The starting nanobody covered a patch on an amino acid-binding protein from Bilophila, built around the nonpolar loop residues Pro17 and Ile18. The patch also took in a helix bearing Ala22 and Gln25, and a helix–loop–helix stretch from Lys57 to Glu66 that offered backbone groups for hydrogen bonding. All structures and binding effects described here were computed rather than measured.

Target sequence: MSNDLITTVHDLVLESPIGAKAIAQAVGKPYSTLLREVNPYDTGAKLGAETLMHIMKTTGNVTPLEKMALEMGYRLEPAEGMGSTVRA

Starting nanobody sequence: QLQLVESGGGLVQAGGSMRLSCAASGSSSSNNWGWHRQAPGKQRELVAAIFEDGTHYDDSVKGRFTISRDNTKNTVYLQMNSLKVEDTAVYYCARYEPGIGGTYYWGQGTQVTVSS

Co-folded model of the target and the binder:
């Protein structure tokens, strides 16, 4: 997983209003383990795809998914009925 | 614009109960809500969250507070029991809309004051 992608997830976890400790509990990992997995400079810890998906589901922040799509030459579009079509 | 309106705050004696409500204008496929609180001189912190697949509570409120929602009314609730002076804060509801960067909508806040 690219360093740029991991940096994105790191920032998401630390800046979320939910809080990094609550995110760790939601994904079923010790706080220190989550912090190692999202540290772009920790060569011994790996962020798994299932953990990444869970982080995005817990926070609602899909910026990591957008980065992955853009690197592959694709652009995200919200699925029909997923909150983007019925607002106000 | 999505707007969130809280109600139900006020003054209550320690050991008492209070129910907060927060109604959102508009509709969304998002099921992710939270209640946060901010005590004087402290940063806003998560109290409880309700997600598609479960709920999460801060350890300080677990067993005393219950988050719930009514999707037909586009409303989230916080039932607060066995209130303590330490629970005194401005309580904010939040809606966590899915999106790039995340979109967090916040209510105006409602004061909860617990007297001893």

Numbering is sequential along each chain and follows no antibody scheme. Every change was made to the binder, in the best design so far, called the parent.

## Trial 1: Pro98Arg

The Pro98Arg variant was predicted to bind more strongly than the starting design and became the parent. The CDR3 proline had only grazed the target's Gly60, whereas arginine lay against Val62. Its longer reach may have helped, as may freeing the loop from proline's rigid ring.

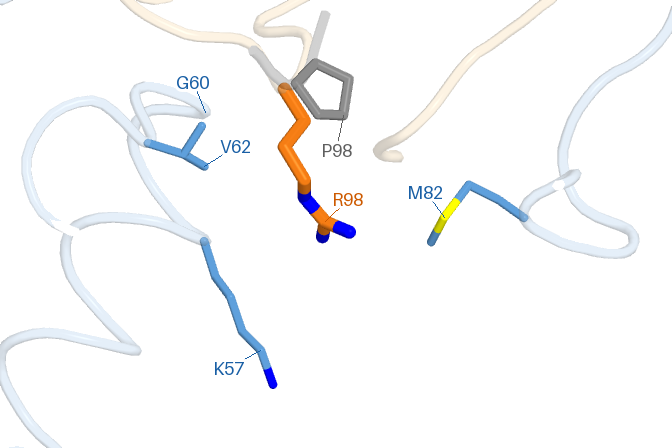
Pro98Arg near target Lys57, Gly60, Val62 and Met82, with the old side chain gray, the new one orange and target residues blue. Only one of the repeated predictions is pictured each time, with dashes for its possible hydrogen bonds; some don't hold up in repeat predictions, and the text doesn't count them.

## Trial 2: Phe51Val

Phe51Val was expected to bind about as well as the parent and was not kept. In CDR2, phenylalanine had spanned the target's Ile18, Ala26 and Thr58, while valine reached only Thr58. Some hydrogen bonds also disappeared, but new contacts may have compensated, including binder Leu46 against target Ile18 and a hydrogen bond from binder Asp53 to target Thr58.

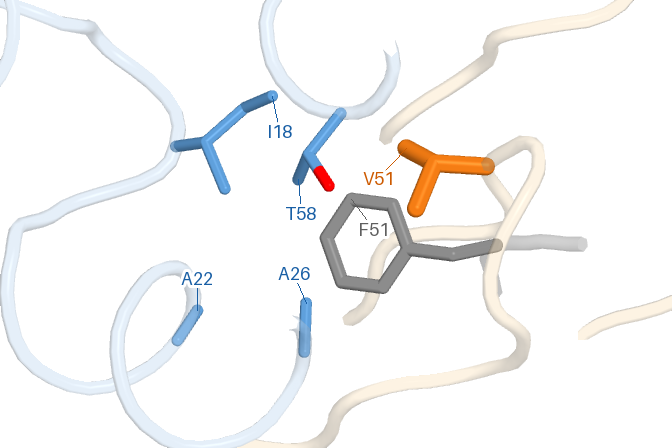
Phe51Val with target Ile18, Ala22, Ala26 and Thr58.

## Trial 3: Thr55Val

The computed affinity of Thr55Val was on par with that of the parent, which was retained. Both residues hydrogen-bonded to the target's Gln25 through their backbone, so the threonine hydroxyl appeared dispensable.

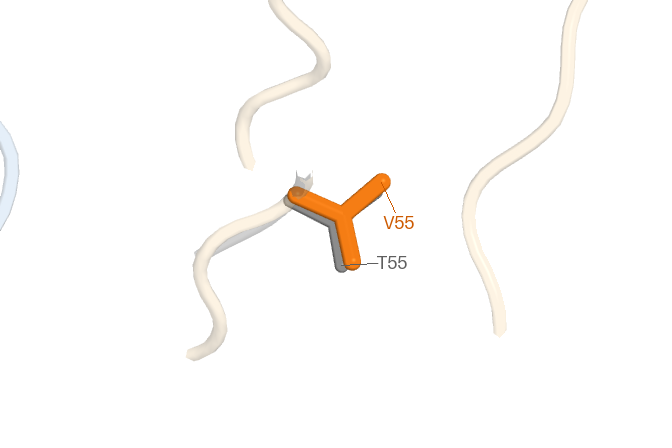
Thr55Val, with no target residue close enough to be drawn.

## Trial 4: Tyr96Ile

Tyr96Ile was predicted to be a neutral change, and tyrosine stayed. Either CDR3 side chain supplied a nonpolar surface for the target's Ile18, suggesting that a ring was unnecessary. The binder's Tyr104 meanwhile exchanged its hydrogen bond to the target's Thr59 backbone for contact with Ile18.

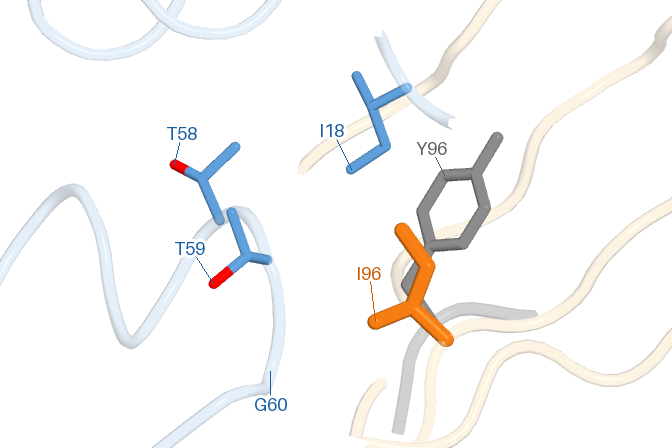
Tyr96Ile with target Ile18, Thr58, Thr59 and Gly60.

## Trial 5: Arg98Tyr

The Arg98Tyr variant was much like the parent in modelled binding, so arginine remained. Tyrosine rested on the target's Lys57 and Gly60 instead of Val62. The earlier gain at this position may therefore have owed more to replacing proline than to arginine's charge or particular partner.

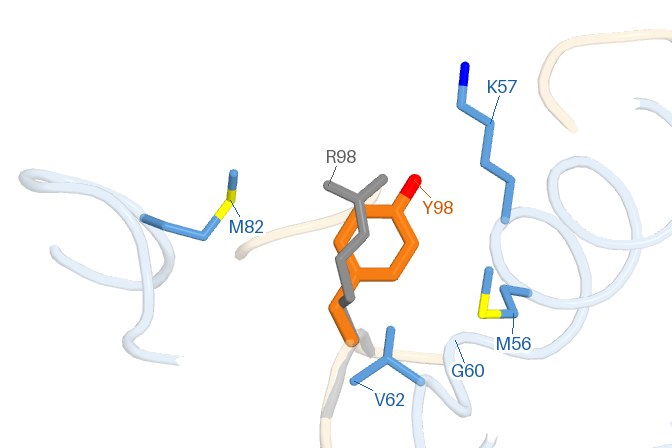
Arg98Tyr with target Lys57, Gly60 and Val62.

## Trial 6: Gly54Val + His56Tyr

Compared with the parent, Gly54Val + His56Tyr was predicted to be the stronger binder, and both changes were carried forward. Glycine had made no lasting contact, but valine settled against the target's Gln25 and Ala26. Tyrosine covered target Lys21, Ala22 and Gln25 as histidine had, though without the hydrogen bond to Gln25, and binder Leu46 reached target Ile18. Fuller coverage of the helix was a plausible cause, although neither change was tested alone.

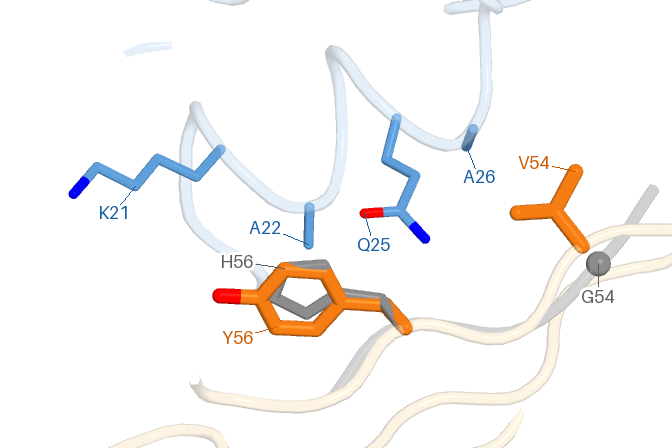
Gly54Val + His56Tyr with target Lys21, Ala22, Gln25 and Ala26.

## Trial 7: Tyr56Phe

Tyr56Phe left the computed affinity about level, and the parent stood. Phenylalanine lay over the same target residues, Lys21, Ala22 and Gln25, which implied that the ring made the useful contact and the hydroxyl added little.

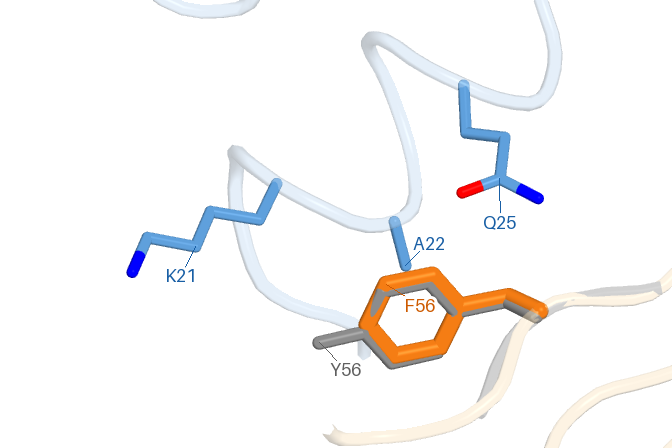
Tyr56Phe with target Lys21, Ala22 and Gln25.

## Trial 8: Phe51Leu

Phe51Leu was predicted to give a better binder and was adopted. Leucine kept the contacts with target Ile18, Ala26 and Thr58 and added Ala22, while binder Glu52 came to rest on target Lys57. More flexible than a flat ring and longer than valine, leucine probably fitted this largely nonpolar site better than either.

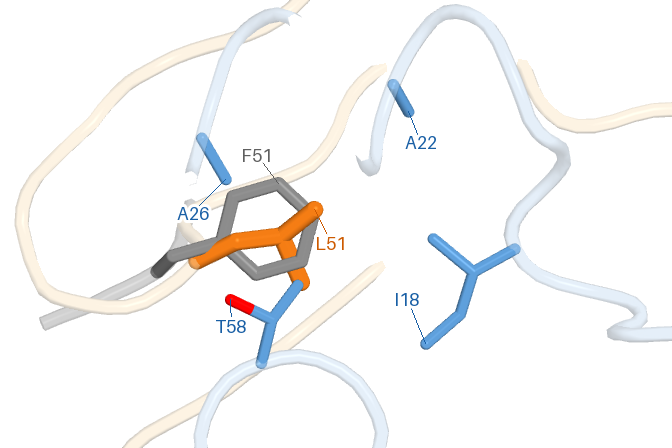
Phe51Leu with target Ile18, Ala22, Ala26 and Thr58.

## Trial 9: Tyr56Phe

Repeated in the parent carrying Leu51, Tyr56Phe made no appreciable difference to predicted binding, and tyrosine was retained. The ring again covered target Lys21, Ala22 and Gln25, so the nearby leucine had apparently created no role for the hydroxyl.

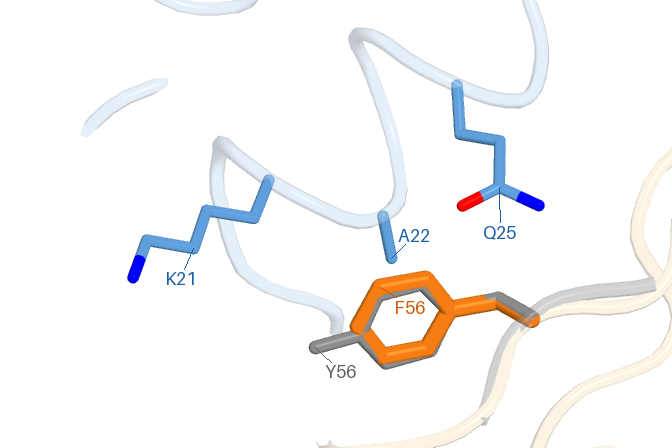
Tyr56Phe beside target Lys21, Ala22 and Gln25.

## Trial 10: Asn32His + Tyr104Phe

Against the parent, Asn32His + Tyr104Phe was expected to be the weaker binder and was set aside. In CDR1, asparagine had hydrogen-bonded to the target backbone at Lys57 and Thr58, but histidine held only Lys57. In CDR3, phenylalanine kept target Pro17 and gained Ile18, yet lacked the hydroxyl that had bonded to the Thr59 backbone. Binder Leu51 and Tyr56 also lost touch with target Ala22 and Lys21, respectively. The cost could not be assigned to either change alone.

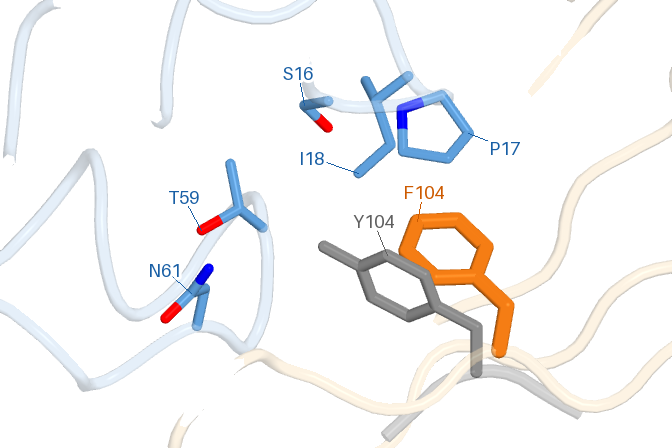
Tyr104Phe with target Pro17, Ile18 and Thr59.

## Trial 11: Tyr96Glu + Gly102Ala

With Tyr96Glu + Gly102Ala, computed affinity declined, and the parent was kept. Glutamate abandoned the target's Ile18 to hydrogen-bond with Ser16 and lie against Pro17 and Thr59, while alanine firmed up a marginal contact with target Asn61. The binder shifted and gained contacts elsewhere, but its Leu51 left target Ala22 and Ala26, and its Asn32 lost the bond to target Lys57. A charge may have been unwelcome where tyrosine and isoleucine had both served, though the alanine could also have contributed.

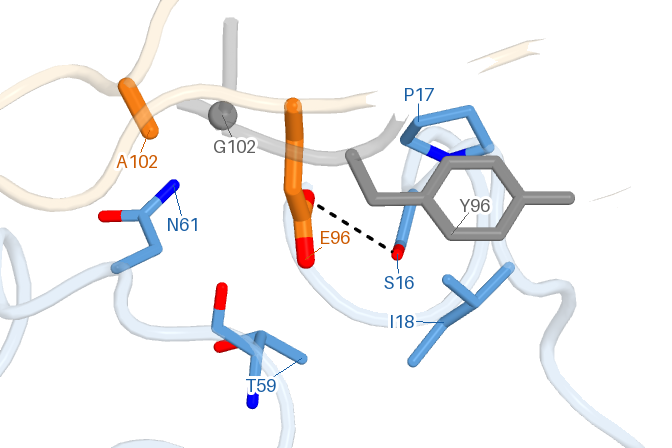
Tyr96Glu + Gly102Ala, with the old binder laid onto the new pose, beside target Ser16, Pro17, Ile18, Thr59 and Asn61.

## Trial 12: Asn32Tyr

Asn32Tyr was predicted to give a far worse binder and was discarded. Tyrosine still bonded to the target's Lys57 backbone but merely leaned on Thr58, where asparagine had formed a hydrogen bond. Binder Leu51 lost target Ala22, Ala26 and Thr58, suggesting that the bulky ring disturbed the neighbouring CDR2 packing.

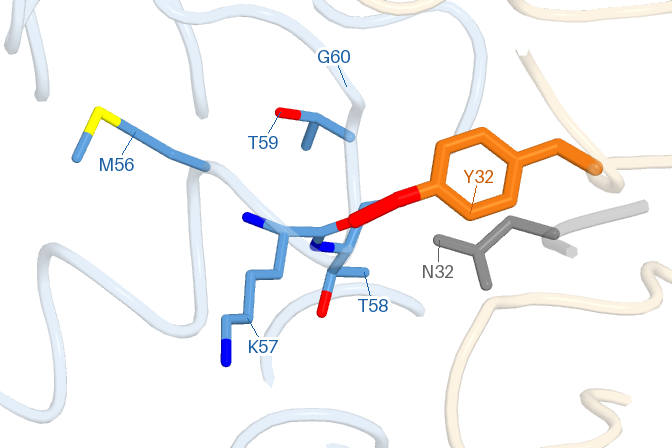
Asn32Tyr with target Lys57, Thr58 and Thr59.

## Trial 13: Ser29Asn + Gly99Ser + Tyr104Thr

The Ser29Asn + Gly99Ser + Tyr104Thr variant was modelled as a stronger binder than the parent and replaced it. The changed residues explained little directly. Asn29 brushed target Met82 and Gly83, where serine had made no stable contact, and Ser99 preserved glycine's backbone bonds to target Gly60 and Val62. Thr104 gave up the bond to target Thr59 and scarcely reached Pro17.

Elsewhere, however, binder Ala24, Gly26 and Ser28 formed backbone hydrogen bonds with Ala88, Val86 and Ser84, respectively, in the target's C-terminal tail. This strand-like pairing may have accounted for the gain, but which change promoted it was unresolved.

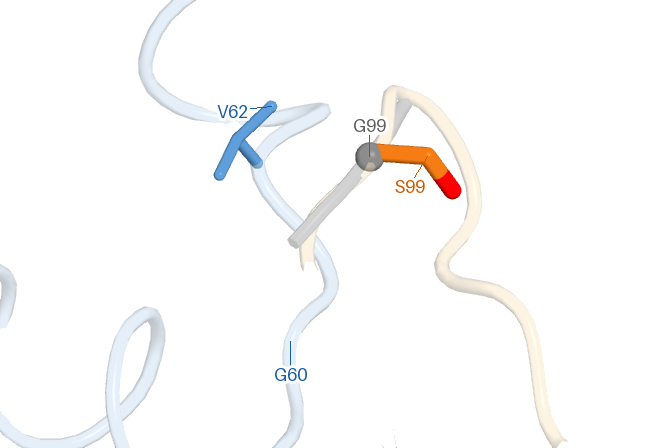
Gly99Ser with target Gly60 and Val62.

## Trial 14: Leu51Ala + Glu52Phe + Ile100Ala

Relative to the parent, Leu51Ala + Glu52Phe + Ile100Ala was expected to bind far more weakly and was dropped. Of leucine's target partners, Ala51 retained only faint contact with Thr58. Ala100 just skimmed target Glu66, against which isoleucine had packed, while Phe52 met target Lys57 as glutamate had. The pose shifted and part of the hold on the tail was lost. Removal of nonpolar bulk was a likely cause, though the individual effects were not separated.

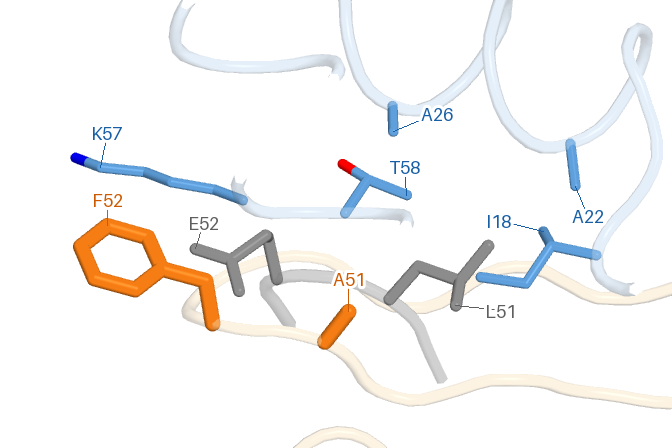
Leu51Ala + Glu52Phe with target Ile18, Ala22, Ala26, Lys57 and Thr58.

## Trial 15: Ser27Gln + Gly102Gln

The computed affinity of Ser27Gln + Gly102Gln roughly matched the parent's, and neither change was kept. Both original residues had touched the target only lightly. Gln27 packed against and hydrogen-bonded to target Thr85, and Gln102 reached target Pro17 and bonded to the Thr59 backbone. These added contacts did not explain the level outcome, although exposed polar groups often just trade bonds to water for bonds to protein.

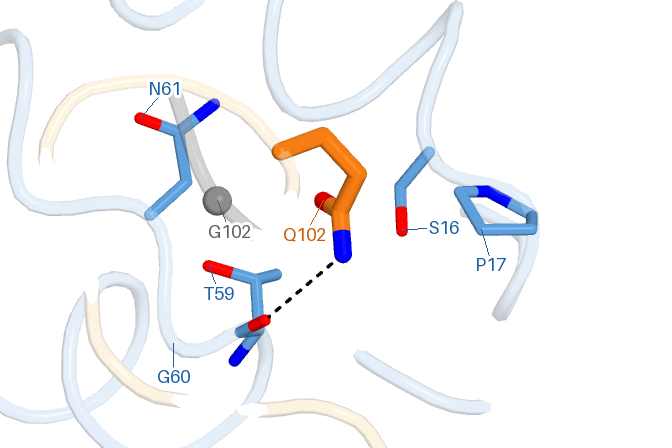
Gly102Gln with target Pro17, Thr59, Gly60 and Asn61.

## Trial 16: Arg98Phe + Gly101Arg

Arg98Phe + Gly101Arg was predicted to worsen binding, so the parent remained. Arg98 by now only skirted target Gly60 and Met82, whereas phenylalanine sat against Lys57 and Gly60. Arg101 kept glycine's backbone hydrogen bonds to target Asn61 and Thr63. The contacts offered no clear reason for the decline; one possibility was that the loop benefited from glycine's conformational freedom.

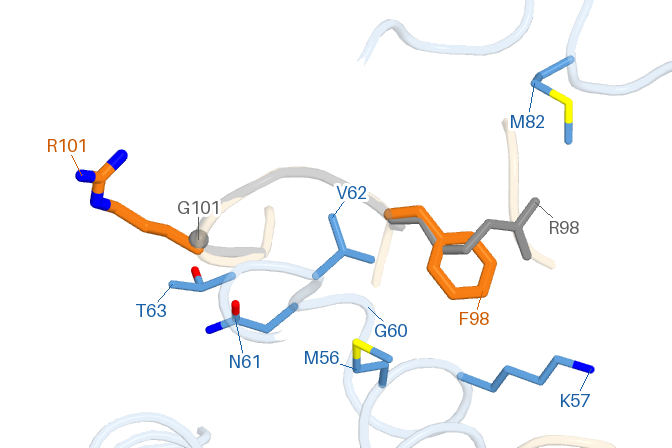
Arg98Phe + Gly101Arg with target Lys57, Gly60, Asn61, Thr63 and Met82.

## Trial 17: Gly26Ser + Arg98His

The Gly26Ser + Arg98His variant was modelled as a weaker binder than the parent and was not adopted. Histidine hydrogen-bonded to the target's Lys57 backbone and rested on Gly60, but serine lost glycine's backbone pairing with target Val86. Binder Ala24 also released target Ala88, and binder Ser28 and Asn74 no longer packed against Val86. Loosening of the tail was a plausible explanation, although the serine was not tested alone.

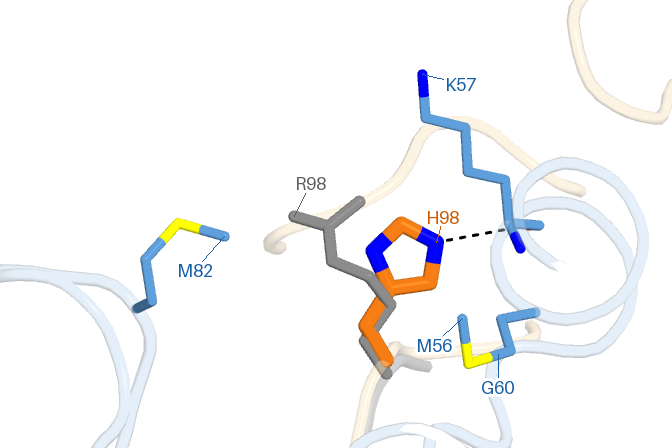
Arg98His with target Met56, Lys57, Gly60 and Met82.

## The resulting design and its interface

The best design overall came from trial 13 and was predicted to bind far better than the start. It carried Ser29Asn + Phe51Leu + Gly54Val + His56Tyr + Pro98Arg + Gly99Ser + Tyr104Thr, and its interface was modelled with confidence.

Final nanobody sequence: QLQLVESGGGLVQAGGSMRLSCAASGSSNSNNWGWHRQAPGKQRELVAAILEDVTYYDDSVKGRFTISRDNTKNTVYLQMNSLKVEDTAVYYCARYERSIGGTTYWGQGTQVTVSS

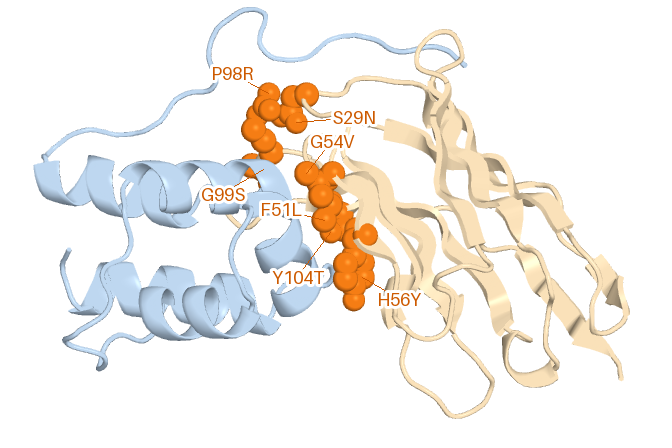
The whole final complex, with the target pale blue, the binder pale orange and side chains that differ from the start shown as orange spheres.

The predictions favored well-fitted nonpolar side chains over the target's Ile18 and the adjoining helix. In the binder, this meant leucine at 51, tyrosine or isoleucine at 96, and valine at 54 together with tyrosine or phenylalanine at 56. Framework His36 and Leu46 covered target Pro17 and Ile18, while binder Ile100 lay against target Glu66. At binder position 98, arginine was preferred to proline, and tyrosine served about equally when tested alone.

They also favored hydrogen bonds to the target's backbone. A compact asparagine at binder position 32 engaged target Lys57 and Thr58, and the main chain of binder Ser99 and Gly101 held the target stretch from Gly60 to Thr63. The binder backbone at 24, 26 and 28 paired with the target's tail.

The clearest thing to avoid was a bulky ring at binder position 32. On the less certain evidence of combined changes, the predictions also disfavored alanine at 51 and 100, a negative charge at 96, and replacement of the glycines at 26 and 101.